Side-chain replacements in a minibinder against a sulfur carrier protein

The target was the molybdopterin synthase sulfur carrier subunit from Alphaproteobacteria.

Target sequence: MKLLYFAWIRTNLGVAEESIDVPSEINDVRALLDWLINRDESYKAVFSDLSLIRVAVNQEYVDLDNAITKGDEIAFFPPVTGG

Starting binder sequence: SRLPASARRLLARAMRKFRAGDDGAFDAQLYYVADLRSPELIRELRRRLRRIAREGSPEERVRARRFRRFLEELLQ

Backbone model:
């Protein structure tokens, strides 16, 4: 699957996009986030507060229970608003 | 000139999310729009947001101005 990182997420990880192979048990957004947080300290720092993270799957905004598959494109971005 | 089909789909999706009041979904579309870097798409989205900021309901005007500012921030 392909991961895209925007805004401060991109800056803090030092990565704009990456292609990854995830374990077969990773089948929704929440499981993917849990897997990412365990990659290293940068990923842990970025993904530790999920209230600051929004997710799109194949360009559609989704909640964390959304199913994913190996061919999906997953984007991570902060909320735009304050208001 | 005419937008490519992919850019037209992004624009239509973004405007649908705006009309639905789904600002999280609209945020997602703005990141994709900015990353695509299509001059024609950006001009058309700017034009639509400017019109809403001028002529929309009070709530739509506030939202459109916020989205315009954020779009410009993403494009720097």
């Amino acid at each position: 699957m392909k991961l895209l990182y925007f805004a401060w997420i991109r800056t803090n990880l030092g990565v704009a996009e990456e292609s990854i192979d995830v374990p077969s048990e990773i089948n929704d957004v929440r499981a993917l986030l849990d897997w990412l947080i365990n990659r290293d300290e940068s990923y842990k720092a970025v993904f530790s507060d999920l209230s600051l993270i929004r997710v799109a799957v194949n360009q559609e905004y989704v909640d964390l229970d959304n199913a994913i598959t190996k061919g999906d494109e997953i984007a991570f971005f902060p909320p735009v608003t304050g208001g | 000139s005419r937008l490519p089909a992919s850019a037209r789909r992004l624009l239509a999706r973004a405007m649908r999310k705006f009309r639905a009041g789904d600002d999280g979904a609209f945020d997602a579309q703005l990141y994709y729009v900015a990353d695509l870097r299509s001059p024609e798409l950006i001009r058309e989205l700017r034009r639509r947001l400017r019109r809403i900021a001028r002529e929309g309901s009070p709530e739509e005007r506030v939202r459109a101005r916020r989205f315009r500012r954020f779009l410009e921030e993403l494009l720097q």

Every structure and effect on binding described here came from computation, not experiment.

The first step combined three replacements in the binder, A25G and D27Q in helix 2 and F70Q in helix 4, and computed binding went up. A25 had rested against target Y61, which glycine only grazed. Q27 stayed against target V80 but lacked the aspartate's hydrogen bond to its backbone, while Q70 kept the contact with V80 and also reached target G82. Elsewhere, binder Q29 and R69 gained hydrogen bonds to target Q59 and the G82 backbone, respectively, and binder D22 came near the like charge of target E60. No replacement could be credited alone. All three were carried forward in the reference, the best design so far and the basis for the next comparison.

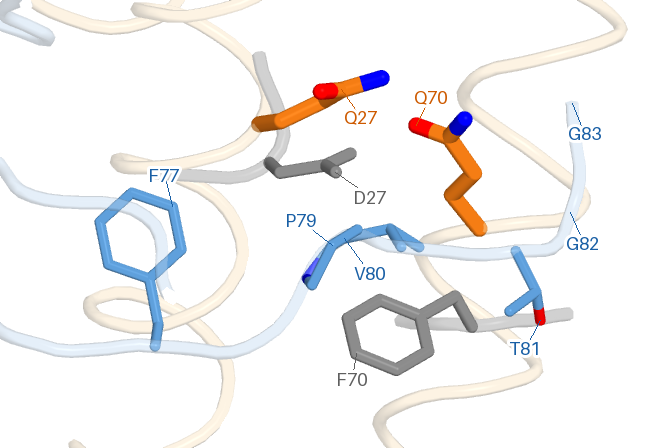
D27Q and F70Q near target V80, T81 and G82, with old side chains in gray, new ones in orange and target residues in blue. In every panel, a dashed line is a polar contact in that particular model; the text counts only contacts that most of the models share.

Step 2 made the replacement Y31K in helix 2 and gave a far poorer predicted binder. The tyrosine had lain among target F6, F77, P78 and V80, with a hydrogen bond to the P78 backbone. With lysine, the binder could not be placed reliably on the target. A flexible, charged chain was probably a poor substitute for a ring in such nonpolar surroundings, and the reference stood.

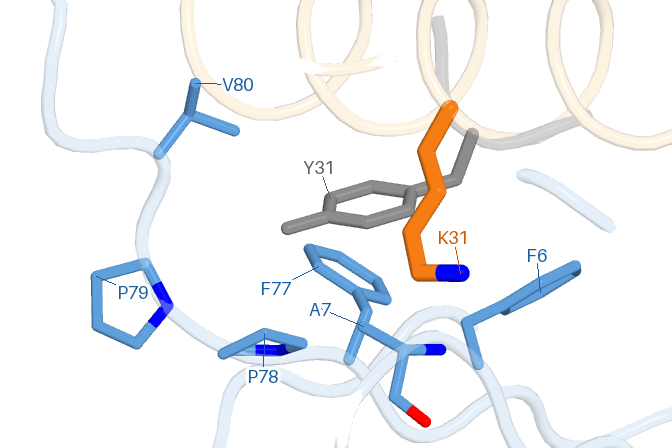
Y31K laid onto the earlier design's pose, beside target F6, F77, P78 and V80.

In step 3, G25F in helix 2 was predicted to impair binding severely. Glycine had sat at the edge of target Y61, and the phenylalanine variant had no dependable binding arrangement. A likely reading was that the helix passed too close to the target here to admit a large ring. G25 was kept.

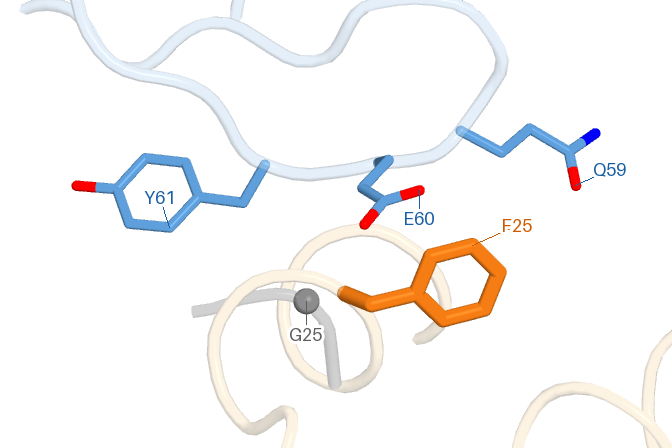
G25F with target Q59, E60 and Y61.

Step 4, E73G in the binder's helix 4, left computed binding about the same. The glutamate had hydrogen bonded to target T81 and the G82 backbone, whereas glycine made no lasting contact. Binder R66, R69 and Q70 also lost contacts with target G82 or G83. These interactions with the target's tail seemed to be worth little, perhaps because it was flexible and exposed to water. The reference did not change.

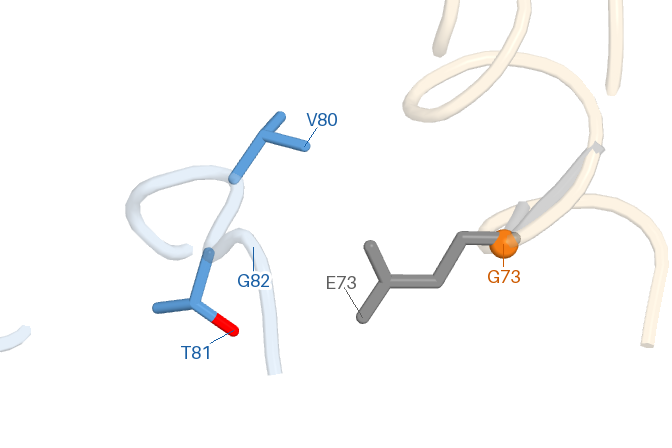
E73G with target V80, T81 and G82.

With Y31R in step 5, predicted affinity was far lower. Where tyrosine had fitted against target F6, F77, P78 and V80, arginine yielded no trustworthy model of the complex. Like the lysine result, this suggested that a long side chain was not enough and that the patch was ill suited to burying a positive charge. The replacement was dropped.

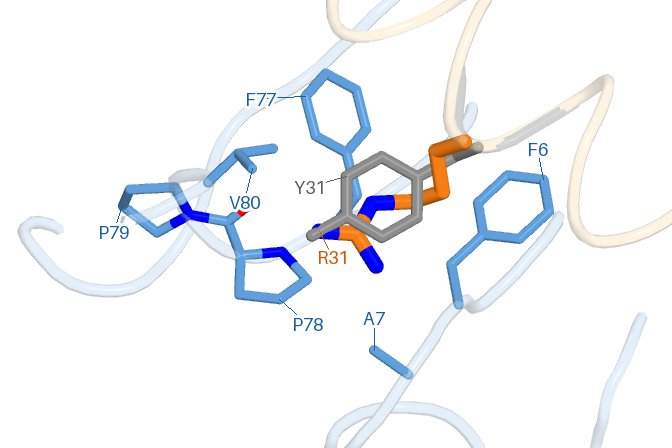
Y31R laid onto the earlier design's pose, beside target F6, F77, P78 and V80.

Step 6 introduced Q70R in helix 4, and computed binding went down sharply. Glutamine had leaned on target V80 and G82, but arginine found no stable partner. The effects extended to helix 2, where binder Q29 lost a hydrogen bond to target Q59, and binder Y31 lost both its bond to the target P78 backbone and its contact with V80. The longer, charged side chain may have disturbed the seating of the whole binder. Q70 stayed.

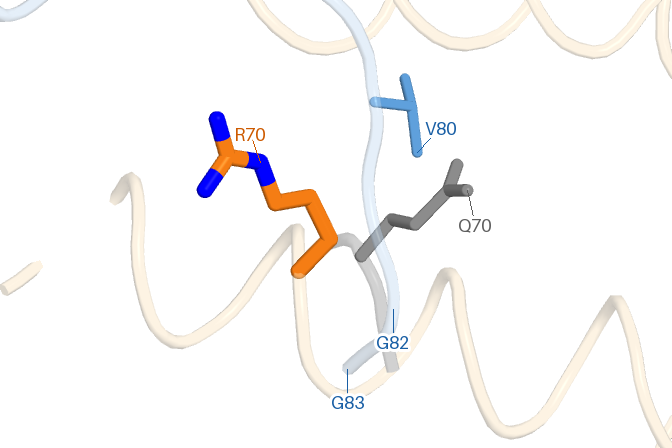
Q70R with target V80, G82 and G83.

The variant of step 7, Y31F, was predicted to bind better. Phenylalanine preserved the ring's contacts with target F6, F77, P78 and V80 while giving up the hydrogen bond to the P78 backbone. In helix 4, binder Q70 gained a hydrogen bond to the backbone of target T81, and R66, R69 and Q70 shed contacts with target G82 or G83. The ring thus appeared to be the useful part of tyrosine, and the hydroxyl's bond may not have repaid the cost of removing it from water. This variant became the reference.

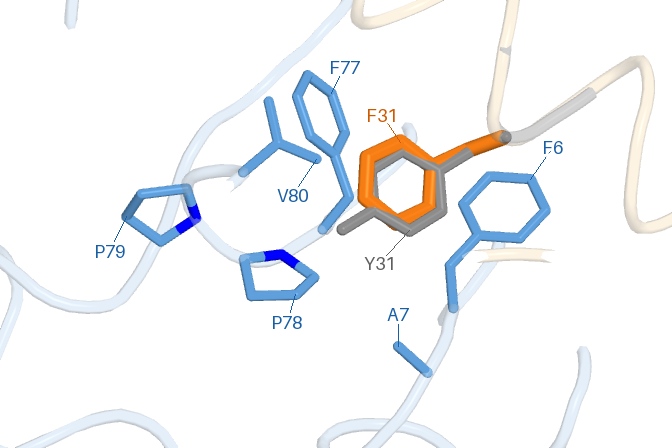
Y31F among target F6, F77, P78 and V80.

In step 8, G24E in helix 2 produced a poorer predicted binder. Glutamate made fuller contact with target Y61 than glycine had, but binder K17 lost its hydrogen bond to the backbone of target Q59. The added side chain may have shifted the neighboring helix, or brought unwelcome negative charge toward target E60. The reference retained G24.

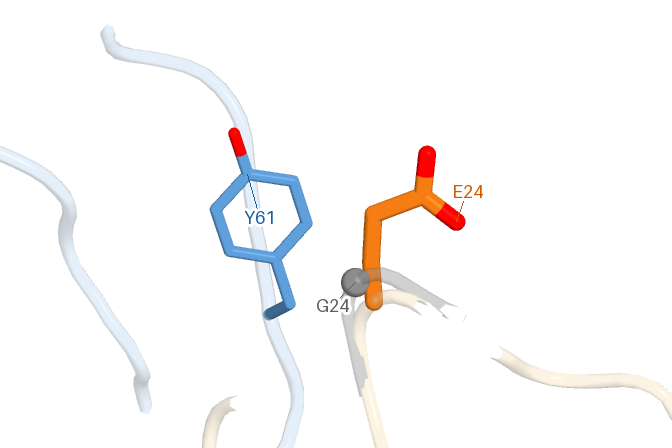
G24E beside target Y61.

Step 9 joined G24W and Y32I in helix 2 with R66Q in helix 4, and predicted affinity was much lower. In the reference, binder Y32 lay against target L4, F6, Q59 and A75 and hydrogen bonded to target E73, while binder G24 skimmed target Y61 and binder R66 met target G82. The variant could not be positioned with confidence. Losing the well-connected tyrosine was a plausible cause, as was the bulk of tryptophan, but the effects could not be separated. None of the three was kept.

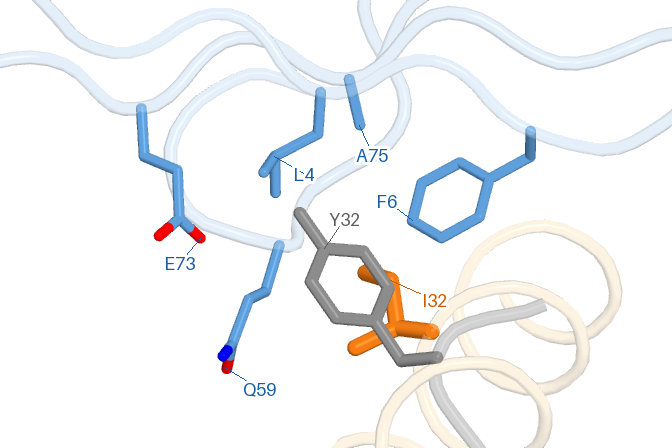
Y32I with target L4, F6, Q59, E73 and A75.

Q29N, the helix 2 replacement of step 10, was predicted to impair binding greatly. Glutamine had hydrogen bonded to both the backbone and the side chain of target Q59, which asparagine scarcely reached. Binder R13 also lost its salt bridge to target E60, and binder K17 its bond to the Q59 backbone. Asparagine offers the same amide on a chain one carbon shorter, so reach seemed to be decisive. Q29 remained.

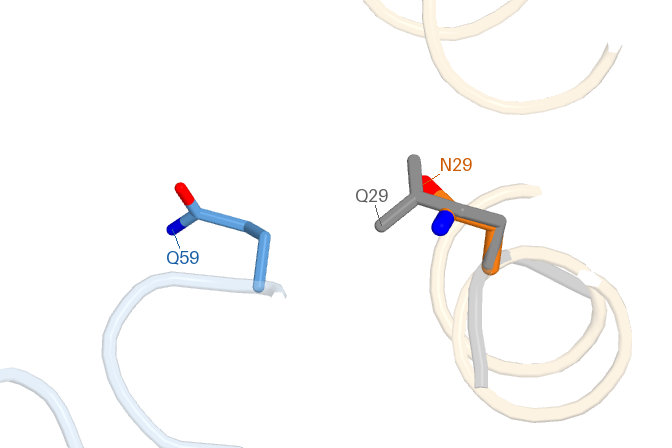
Q29N beside target Q59.

Step 11 placed L10S in the binder's helix 1, and computed binding went down steeply. Leucine had only brushed target Q59, serine had no persistent contact, and binder R66 gained one with target G83. These changes did not explain so large an effect. Leucine may have supported the binder's own fold in a way that the small, polar serine could not. The reference was left as it was.

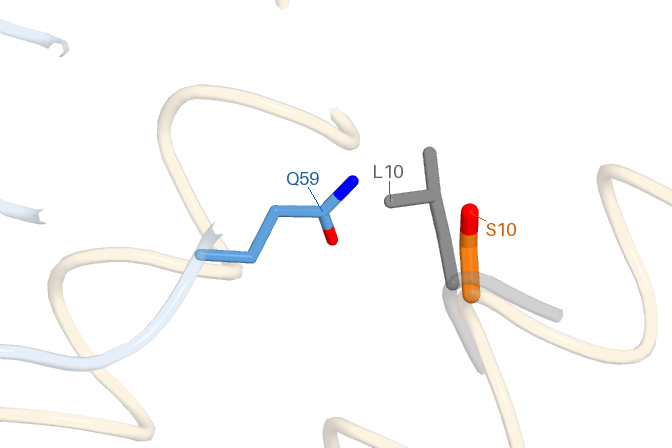
L10S near target Q59.

The step 12 variant carried G24Y and A28I in helix 2 and R37W in a loop, and it was predicted to bind far worse. Tyrosine, like glycine, made only glancing contact with target Y61. Isoleucine kept alanine's contact with target F77 and added A56 and Y61. Tryptophan removed a positive charge from near target R10 without forming a lasting contact, and binder Q70 lost its bond to the target T81 backbone. Crowding along helix 2 may have outweighed the apparent gains, although no single replacement could be blamed. The set was discarded.

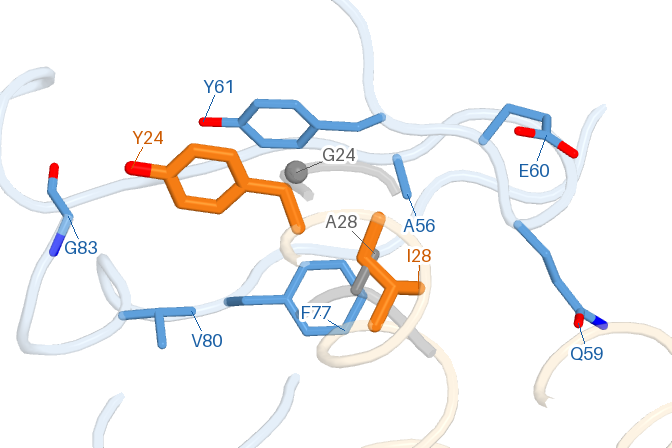
A28I and G24Y with target A56, Y61 and F77.

After D22N in step 13, predicted affinity was essentially unchanged. This loop aspartate had been close to the negative charge of target E60, and the neutral asparagine remained in marginal contact with it. However, binder R13 and K17 both lost their salt bridges to E60. Relief of repulsion may have been offset by the loss of attraction. The reference kept D22.

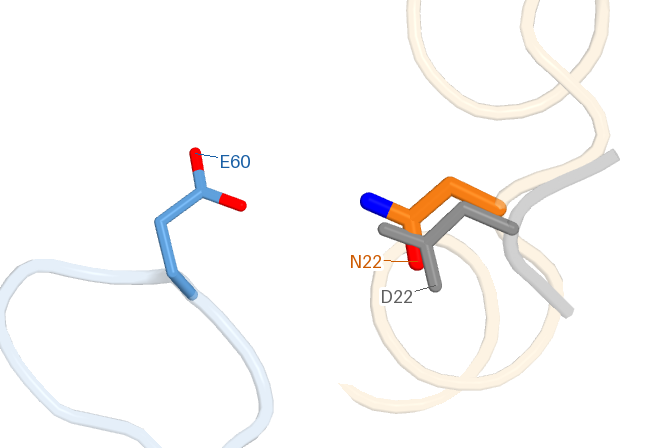
D22N beside target E60.

Step 14 brought together R13Y in helix 1 and G24M and G25I in helix 2, giving a much poorer predicted binder. R13 had lain against target Q59, hydrogen bonded to it and formed a salt bridge with target E60, while both glycines had lightly touched target Y61. No reliable complex emerged for the variant. The result agreed with the earlier costs of enlarging either glycine, but the loss of arginine could also have contributed. The reference stood.

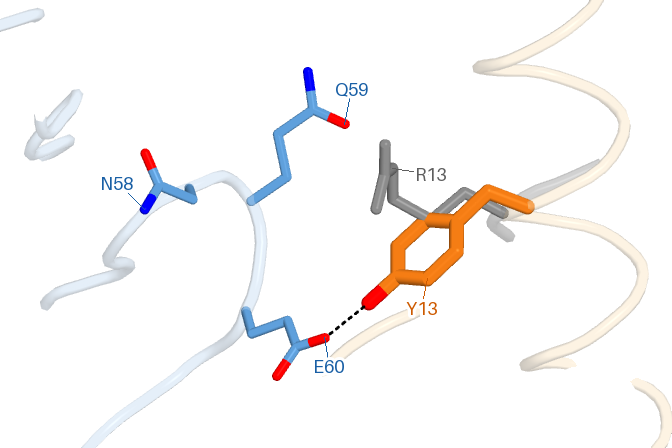
R13Y with target N58, Q59 and E60.

In step 15, R13V was made alone, and computed binding went down. Valine hardly reached target Q59 and could supply neither arginine's hydrogen bond to it nor the salt bridge to target E60. Binder K17 lost its salt bridge to E60 as well. This polar, acidic loop of the target appeared to prefer a long, positively charged partner, and R13 was retained.

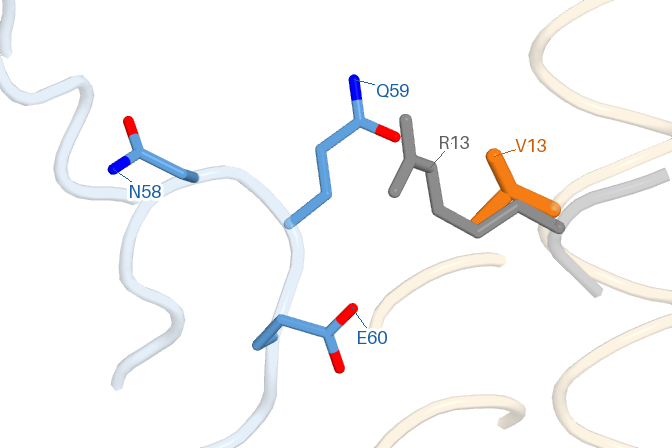
R13V with target N58, Q59 and E60.

Step 16 tested E73Y in the binder, which was predicted to bind about as well as the reference. The glutamate's hydrogen bond to target T81 disappeared, and the ring settled on nothing in its place. Binder Q70 lost its bond to the T81 backbone, while binder R66 gained contact with target G83. An aromatic side chain seemed to offer no advantage here and was not adopted.

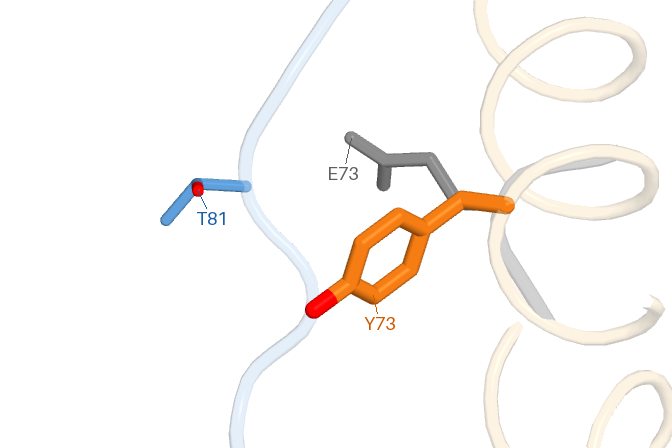
E73Y near target T81.

Step 17 made E73H at the same position, and computed binding stayed roughly level. Histidine held no consistent contact with the target, and the changes at binder Q70 and R66 matched those seen with tyrosine. Together with the glycine variant, these results suggested that the glutamate's bond to target T81 was dispensable. The reference continued with E73.

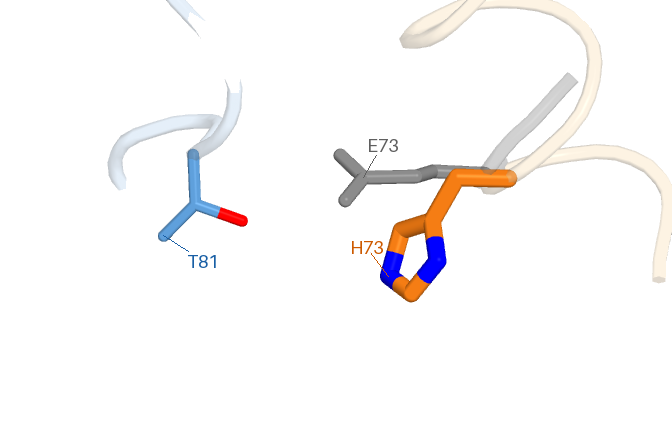
E73H near target T81.

In step 18, L74I in helix 4 was predicted to improve binding. Leucine had made no sustained contact with the target, whereas isoleucine rested on target V80. The neighboring binder E73 also gained contact with V80 and a hydrogen bond to the backbone of target T81. Isoleucine is the same size as leucine but branches nearer the backbone, so the gain probably came from a better fit of shape. The replacement was kept.

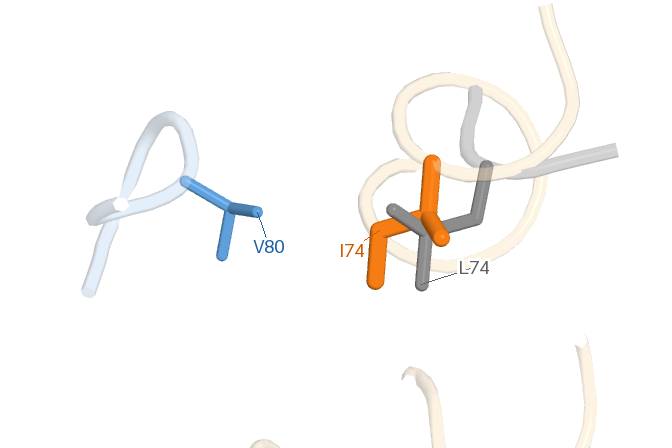
L74I beside target V80.

The best design of the series therefore carried A25G, D27Q, Y31F, F70Q and L74I. Its predicted affinity was far higher than that of the starting binder, and its interface was modelled with confidence.

Final binder sequence: SRLPASARRLLARAMRKFRAGDDGGFQAQLFYVADLRSPELIRELRRRLRRIAREGSPEERVRARRFRRQLEEILQ

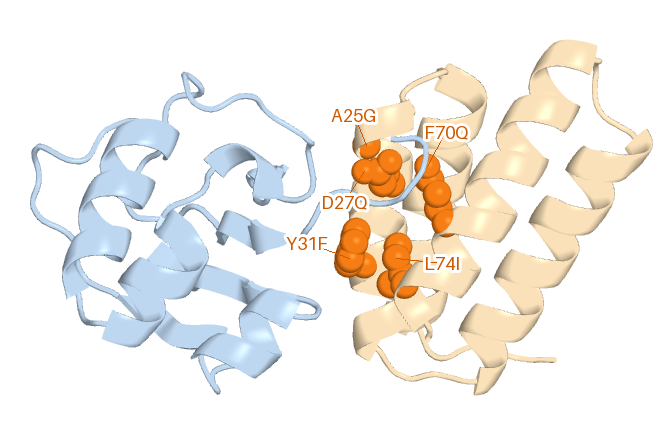
The whole final complex, with the target in pale blue, the binder in pale orange and the side chains that differ from the start as orange spheres.

The predictions favored a binder that covered the target's nonpolar surface with aromatic rings from helix 2. Binder position 31 did best as phenylalanine, against target F6, F77, P78 and V80. Beside it, binder Y32 spanned target L4, F6, Q59 and A75 and bonded to target E73, and the small A28 met target F77, although these two positions were changed only in combinations. Binder D35 paired with target R10 but was never varied.

On one flank, the predictions favored long polar side chains facing target Q59 and E60: glutamine at binder position 29 and arginine at 13, accompanied by K17. Glycine was the preferred residue among those tried at binder positions 24 and 25, next to target Y61. On the other flank, target V80 was best enclosed by binder Q27, Q70 and I74, while binder position 73 tolerated very different side chains. The changes to avoid were a positive charge at binder position 31 or 70, bulk at 24 or 25, a shorter side chain at 13 or 29, and serine in place of L10.